Interviewer: How does a small protein grip a surface where positively charged side chains flank exposed hydrophobic ones? That is the problem at this site on a GIY-YIG nuclease family protein.

The target: MKGDARKAAIAAYKDRTIATGVYALRFAGDDRVWVGGAKDLSGIENRQRFTMRTGGHPRRELQTAWKEHGEAAFSFEILETLDLPDDVTDFIRASRLDDRVAHWREALSATPV

The starting minibinder, 63 residues long: MPVYMRIFAAFGVEEDEDMEALFDIAEEAIGVENPLDIKEEDEPRLMELFHDYLRRRRAAAAQ

Co-folded model of the target and the binder:
């Protein structure tokens, strides 16, 4: 019984729909915006918030602002979900994602995540 | 989306062994046997414990 539930959970995760796209973290106190890309958008907010909570985020300005103002001062937003054919190669997918990330960073005058 | 899936996605987990490890951690730390019974209130604790597991696994693989 325990093994069946675990196998079902693993199978369900492997069959999930994965959305690739561009996201932003916005600070409520001013105009600061950080923009990044993710092959799997479903986990990226949790990863960013977890990294901030541990104090180990590589983006120093972002980590400092998080420590000073707290998690509630930041919002997460999906800026774009890429509409790509299912048969696109990983290389092309990554290249298209990079292009869209660069677009949004320029449009919002944003810092990399 | 189930909490266990959010945890897997946050760390980019692909190996069945690592997925099973999260479930072992959940059973040991919070007493949950069915992965679907993992609740949002447990997510921060499980994220920390699972991150520690993944670090140890990467360290072992580098040797």
């Amino acid at each position: 019984m325990k093994g069946d539930a675990r196998k079902a959970a693993i199978a369900a995760y492997k069959d999930r729909t994965i959305a690739t796209g561009v996201y932003a973290l916005r600070f409520a106190g001013d105009d600061r915006v950080w923009v990044g890309g993710a092959k799997d958008l479903s986990g990226i907010e949790n990863r960013q918030r977890f990294t901030m909570r541990t104090g180990g985020h590589p983006r120093r300005e972002l980590q400092t602002a998080w420590k000073e103002h707290g998690e509630a001062a930041f919002s997460f937003e999906i800026l774009e979900t890429l509409d790509l054919p299912d048969d696109v190669t990983d290389f092309i997918r990554a290249s298209r994602l990079d292009d869209r990330v660069a677009h949004w960073r320029e449009a919002l005058s944003a810092t990399p995540v | 989306m189930p909490v266990y899936m959010r945890i897997f996605a946050a760390f980019g987990v692909e190996e069945d062994e690592d997925m099973e490890a999260l479930f072992d951690i959940a059973e040991e730390a919070i007493g949950v046997e069915n992965p679907l019974d993992i609740k949002e209130e447990d997510e921060p604790r499980l994220m920390e414990l699972f991150h520690d597991y993944l670090r140890r696994r990467r360290a072992a693989a580098a040797q």

Designer: Every structure and outcome here is a computed prediction, with nothing measured in an assay. Each step changes the binder, starting from the best design so far, and only improvements carry forward.

Interviewer: Does Glu20→Asp + Phe23→Leu reduce affinity for the target?

Designer: No, predicted affinity seems steady. The shorter Asp20 keeps the salt bridge to target Arg6, while Leu23 still covers target Arg6 and Ile10, though it loses target Ala9. Similar chemistry apparently suffices, but neither change is kept.

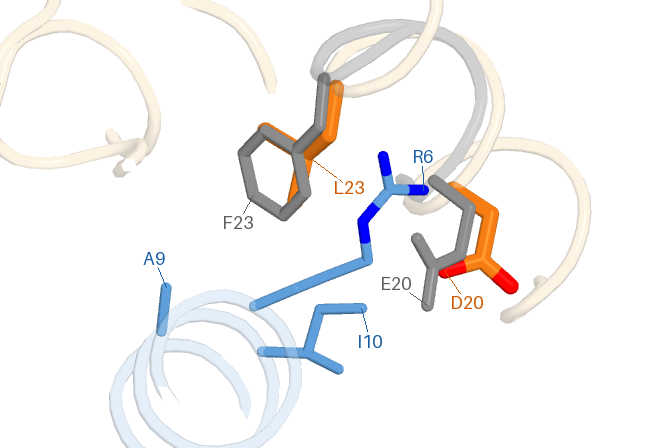
Phe23→Leu and Glu20→Asp near target Arg6, Ala9 and Ile10, with old side chains gray, new ones orange and target residues blue. Here and below, any dashes link polar atoms that lie close in one sampled model; some don't hold up in repeat predictions, and the text doesn't count them.

Interviewer: True or false: Ala9→Asn + Glu48→Tyr + His51→Phe changes binding very little.

Designer: False; modelled binding deteriorates. Asn9 adds a hydrogen bond to target Ser42, and both new rings rest against target Phe50, while binder Met47 leaves target Asn46. These contacts don't readily explain the decline.

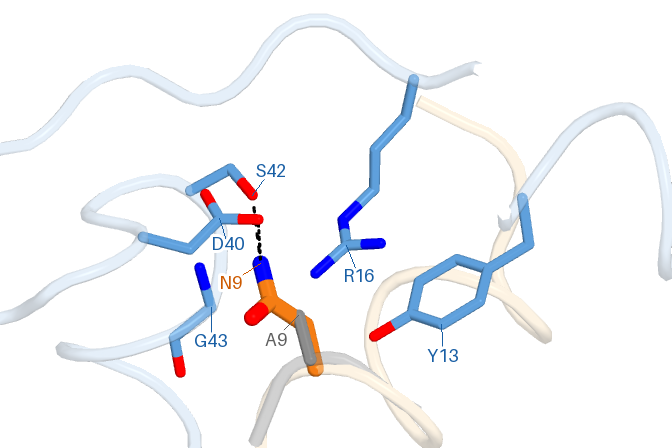
Ala9→Asn near target Tyr13, Ser42 and Gly43.

Interviewer: Is binding preserved, improved or reduced following Met1→Pro + Met5→Ile + His51→Arg?

Designer: Preserved, in the prediction, so nothing is adopted. Pro1 gives up target Ser42, but Ile5 still meets target Tyr13 and Arg51 meets target Phe50. Keeping those rings covered may be enough.

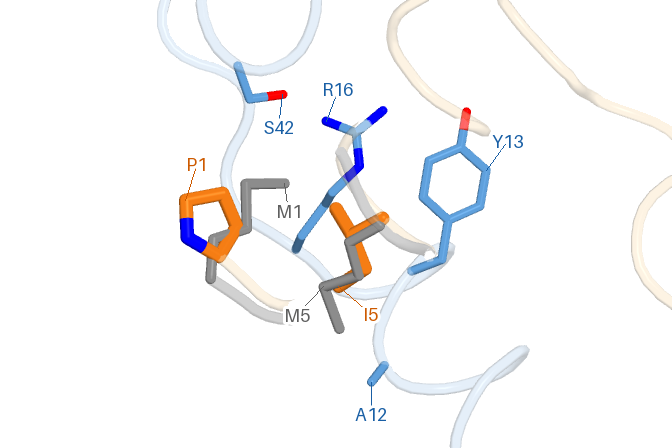
Met5→Ile and Met1→Pro near target Ala12, Tyr13 and Ser42.

Interviewer: Does Arg6→Gln + Asp16→Ser reduce affinity?

Designer: No, predicted affinity seems to increase, and both changes stay. Ser16 trades a salt bridge for a hydrogen bond to target Lys14, which binder Met19 now touches too. Gln6 only grazes target Asn46, but removing a positive charge near this basic surface may help.

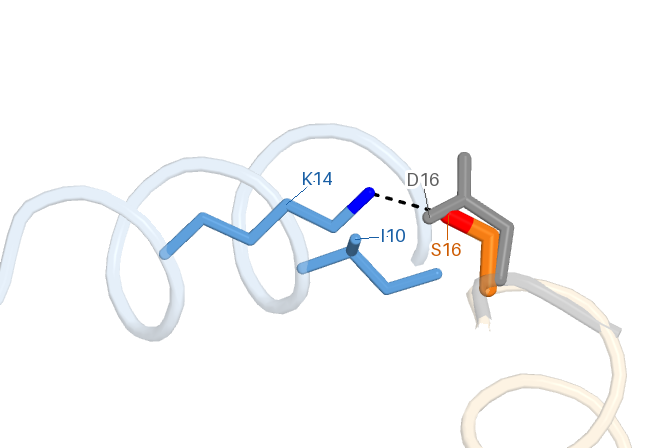
Asp16→Ser near target Ile10 and Lys14.

Interviewer: True or false: Ala9→Gln + Ser16→Lys + Glu20→Tyr + Phe23→Leu makes little difference.

Designer: False; computed binding deteriorates sharply. Tyr20 cannot form the salt bridge to target Arg6, and Lys16 puts a positive charge against target Lys14. Poorer charge pairing plausibly outweighs Gln9's new hydrogen bond to target Ser42.

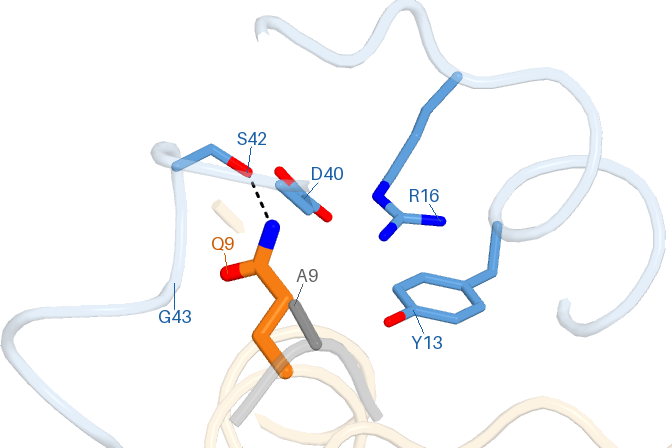
Ala9→Gln near target Tyr13, Ser42 and Gly43.

Interviewer: How does binding fare after Ala10→Glu + Phe11→Tyr + Glu33→Gln + Pro35→Phe?

Designer: It is predicted to be greatly reduced, and the binder can no longer be placed reliably. Beforehand, Ala10 sits against target Asn46 and Arg47, and the loop residue Pro35 against target Ala5, Arg6 and Ala9. Larger side chains may not fit there.

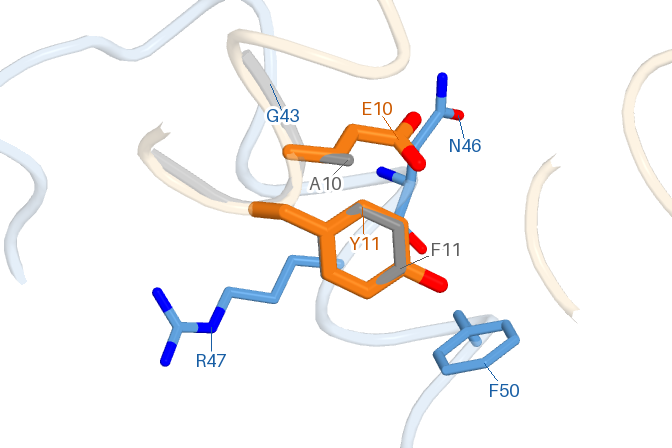
Ala10→Glu and Phe11→Tyr, laid onto the earlier design's pose, near target Asn46, Arg47 and Phe50.

Interviewer: Does Met1→Tyr + Ala10→Glu + Phe23→Trp reduce affinity?

Designer: Yes, predicted affinity seems to fall steeply, again without a trustworthy arrangement of the complex. Glu10 is common to both collapses, which makes it a suspect, but the bulkier Trp23 could also crowd target Arg6, Ala9 and Ile10.

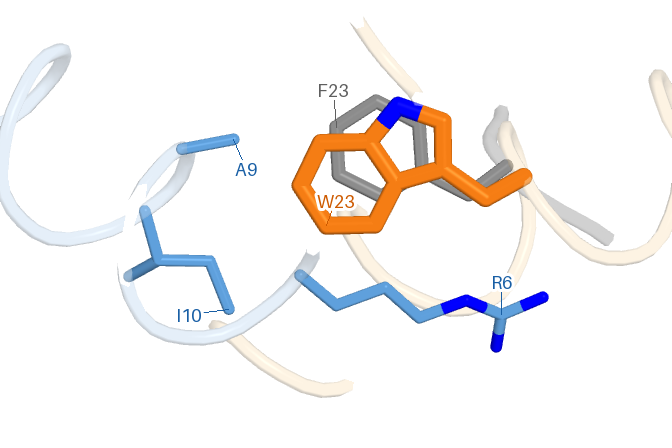
Phe23→Trp near target Arg6, Ala9 and Ile10.

Interviewer: True or false: Phe8→Leu + Ser16→Asp + Arg45→Glu changes binding very little.

Designer: False; modelled binding improves, and all three carry forward. Asp16 restores the salt bridge to target Lys14, Leu8 stays on target Tyr13, and binder Glu43 gains a salt bridge to target Arg53. Glu45 has no lasting contact, though a more negative binder may suit this positive site.

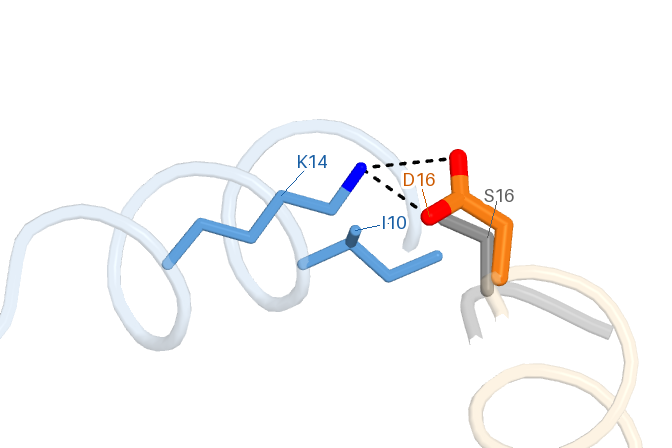
Ser16→Asp near target Ile10 and Lys14.

Interviewer: Is binding preserved, improved or reduced following Met1→Tyr + Ala10→Thr + Glu27→Ala?

Designer: Reduced, by prediction. Ala27 forfeits salt bridges to target Lys2 and Arg6, the branched Thr10 loses target Gly43, and Tyr1 leaves target Ser42. Any of these could contribute.

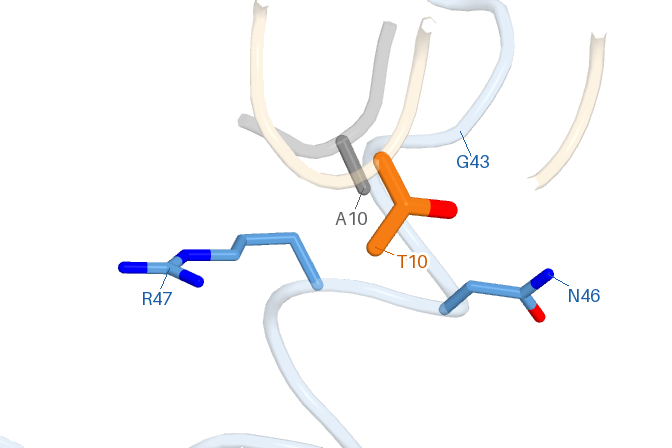
Ala10→Thr near target Gly43, Asn46 and Arg47.

Interviewer: Does Leu8→Phe + Ile30→Thr + Leu36→Glu + Glu43→Ile reduce affinity?

Designer: No, computed affinity seems to increase, making this the best design so far. In the third helix, Ile43 still leans on target Asn46 but gives up a hydrogen bond there and the salt bridge to target Arg53, which binder Pro44 now touches. Phe8 meets target Tyr13, while Thr30 and Glu36 add polarity outside the interface. No single change can claim the gain.

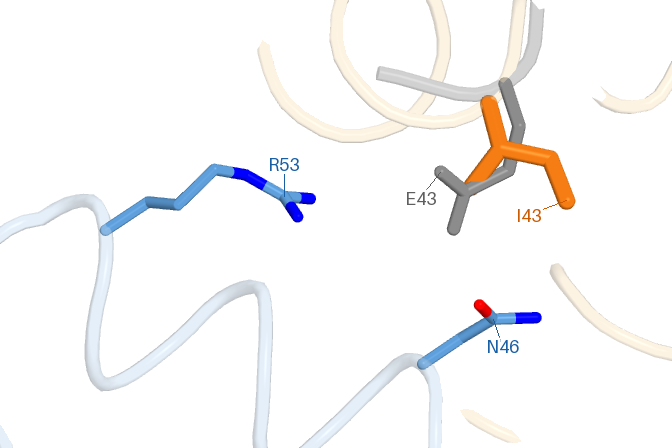
Glu43→Ile near target Asn46 and Arg53.

Interviewer: True or false: Val13→Phe + Glu20→Asp + Phe23→Tyr + Pro35→Val leaves binding much the same.

Designer: False; predicted binding deteriorates greatly. This time Asp20 makes no salt bridge to target Arg6, Tyr23 loses target Ile10, and Val35 merely brushes target Ala9. The shorter acid, tolerated earlier, may depend on its neighbours to hold it in reach.

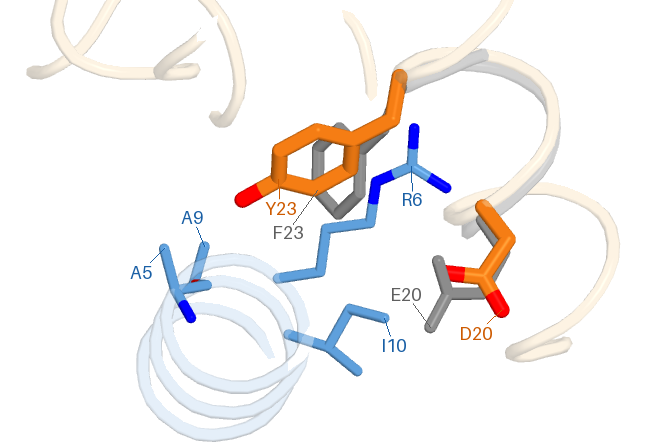
Phe23→Tyr and Glu20→Asp near target Arg6, Ala9 and Ile10.

Interviewer: Is binding preserved, improved or reduced with Phe8→Tyr + Phe23→Tyr + Glu27→Lys?

Designer: Reduced, as modelled. Lys27 replaces an attraction to target Lys2 with a like charge, and binder Glu20 also loses its salt bridge to target Arg6. Charge reversal is a likely cause, although Tyr23 slips off target Ala9 as well.

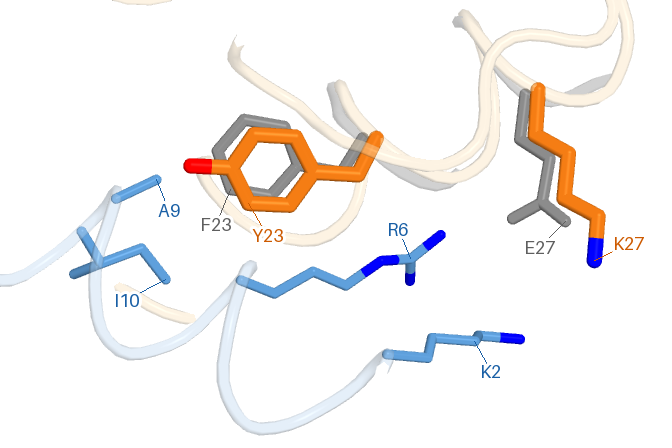
Phe23→Tyr and Glu27→Lys near target Lys2, Arg6, Ala9 and Ile10.

Interviewer: Does Gln6→Arg + Phe8→Leu + Ile43→Met reduce affinity?

Designer: Yes, predicted affinity seems to drop sharply. In the best design so far, Gln6 forms a hydrogen bond to target Asn46; arginine loses it and brings back positive charge. Leu8 and Met43 keep their partners, which points tentatively to position 6, but binder Pro44 also leaves target Arg53.

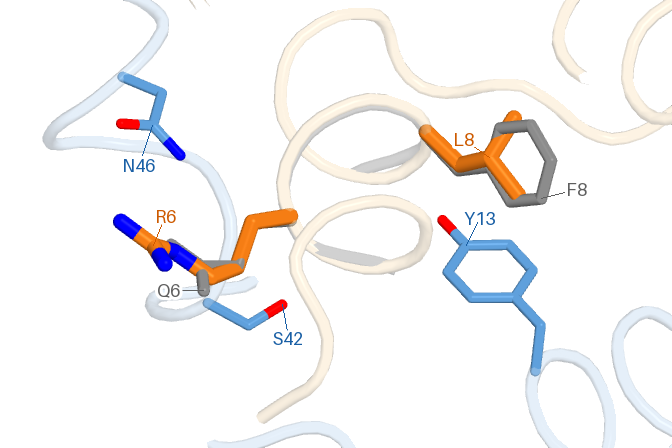
Gln6→Arg and Phe8→Leu near target Tyr13, Ser42 and Asn46.

Interviewer: True or false: Tyr4→Val + Met5→Ile + Val13→Trp + Pro35→Arg changes binding very little.

Designer: False; computed binding is far weaker. Val4 loses both the tyrosine's packing on target Ala9 and its hydrogen bond to that residue's backbone. Arg35 lets go of target Ala5 and Arg6, and Ile5 of target Ala12. Together these probably loosen the hold along that target helix.

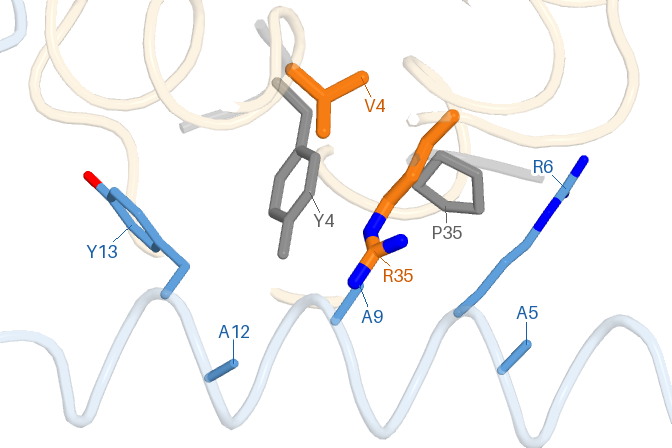
Pro35→Arg and Tyr4→Val near target Ala5, Arg6 and Ala9.

Interviewer: Is binding preserved, improved or reduced following Phe8→Leu + His51→Phe?

Designer: Preserved, in the prediction, and neither is kept. Leu8 still lies against target Tyr13, and Phe51 against target Phe50. Each target ring seems to accept more than one packing partner.

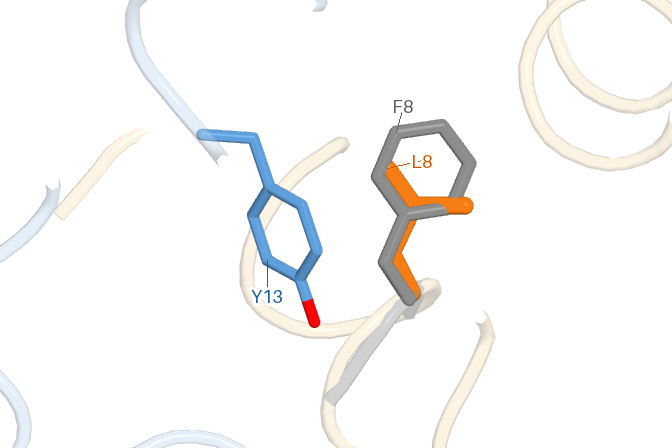
Phe8→Leu near target Tyr13.

Interviewer: Does Gln6→Glu + Phe11→Tyr + Asp24→Tyr + Glu48→Ala reduce affinity?

Designer: Yes, modelled affinity seems to decrease. Glu6 and Tyr11 retain the earlier contacts, but target Arg6 loses its salt bridges from both binder Asp24 and Glu20. Stripping those partners from the arginine is the likeliest cost.

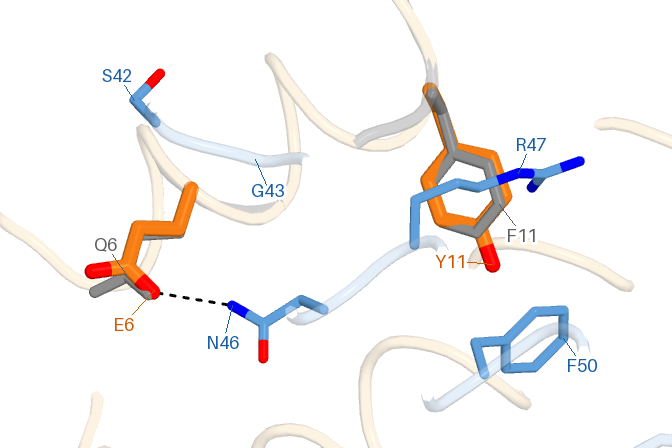
Gln6→Glu and Phe11→Tyr near target Asn46, Arg47 and Phe50.

Interviewer: True or false: Glu27→Met + Ile43→Leu makes little difference.

Designer: False; predicted binding deteriorates. Met27 touches target Lys2 but, being uncharged, cannot replace the salt bridges to target Lys2 and Arg6. Leu43 stays on target Asn46, yet binder Ala10 and Pro44 each lose a contact, so either change may matter.

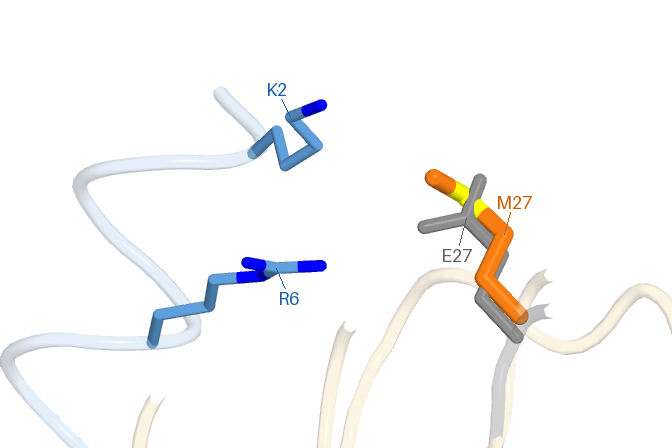
Glu27→Met near target Lys2 and Arg6.

Interviewer: Which design comes out best overall?

Designer: The one carrying Arg6→Gln + Ile30→Thr + Leu36→Glu + Glu43→Ile + Arg45→Glu, with Phe8 and Asp16 back as they began. It is predicted to bind far better than the start, with a confidently modelled interface.

Its sequence: MPVYMQIFAAFGVEEDEDMEALFDIAEEATGVENPEDIKEEDIPELMELFHDYLRRRRAAAAQ

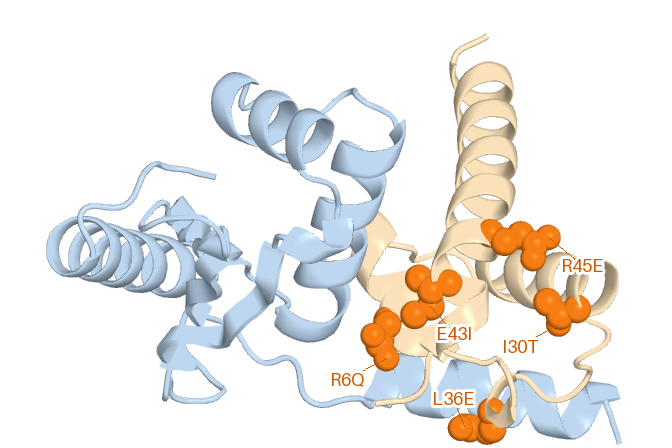
The final complex, with the target pale blue, the binder pale orange and side chains that differ from the start as orange spheres.

Interviewer: What does this target want from a binder?

Designer: The predictions favor acids along the binder's second helix: Glu20, Asp24 and Glu27 around target Arg6, with Glu27 also reaching target Lys2. Asp16 pairs with target Lys14, though serine is accepted there.

Alongside those charges, they favor close packing: binder Tyr4, Phe23 and Pro35 around target Ala9, binder Met5, Met19 and either Phe8 or Leu8 on target Tyr13, and binder Phe11 and Met47 on target Phe50. Near target Asn46, the preferred combination is a small Ala10, a hydrogen-bonding Gln6 and a nonpolar Ile43.

They disfavor positive charge at binder positions 6, 16 and 27, removing the acids around target Arg6, enlarging binder Ala10 and replacing binder Pro35. Since every step combines changes, each of these preferences remains an inference.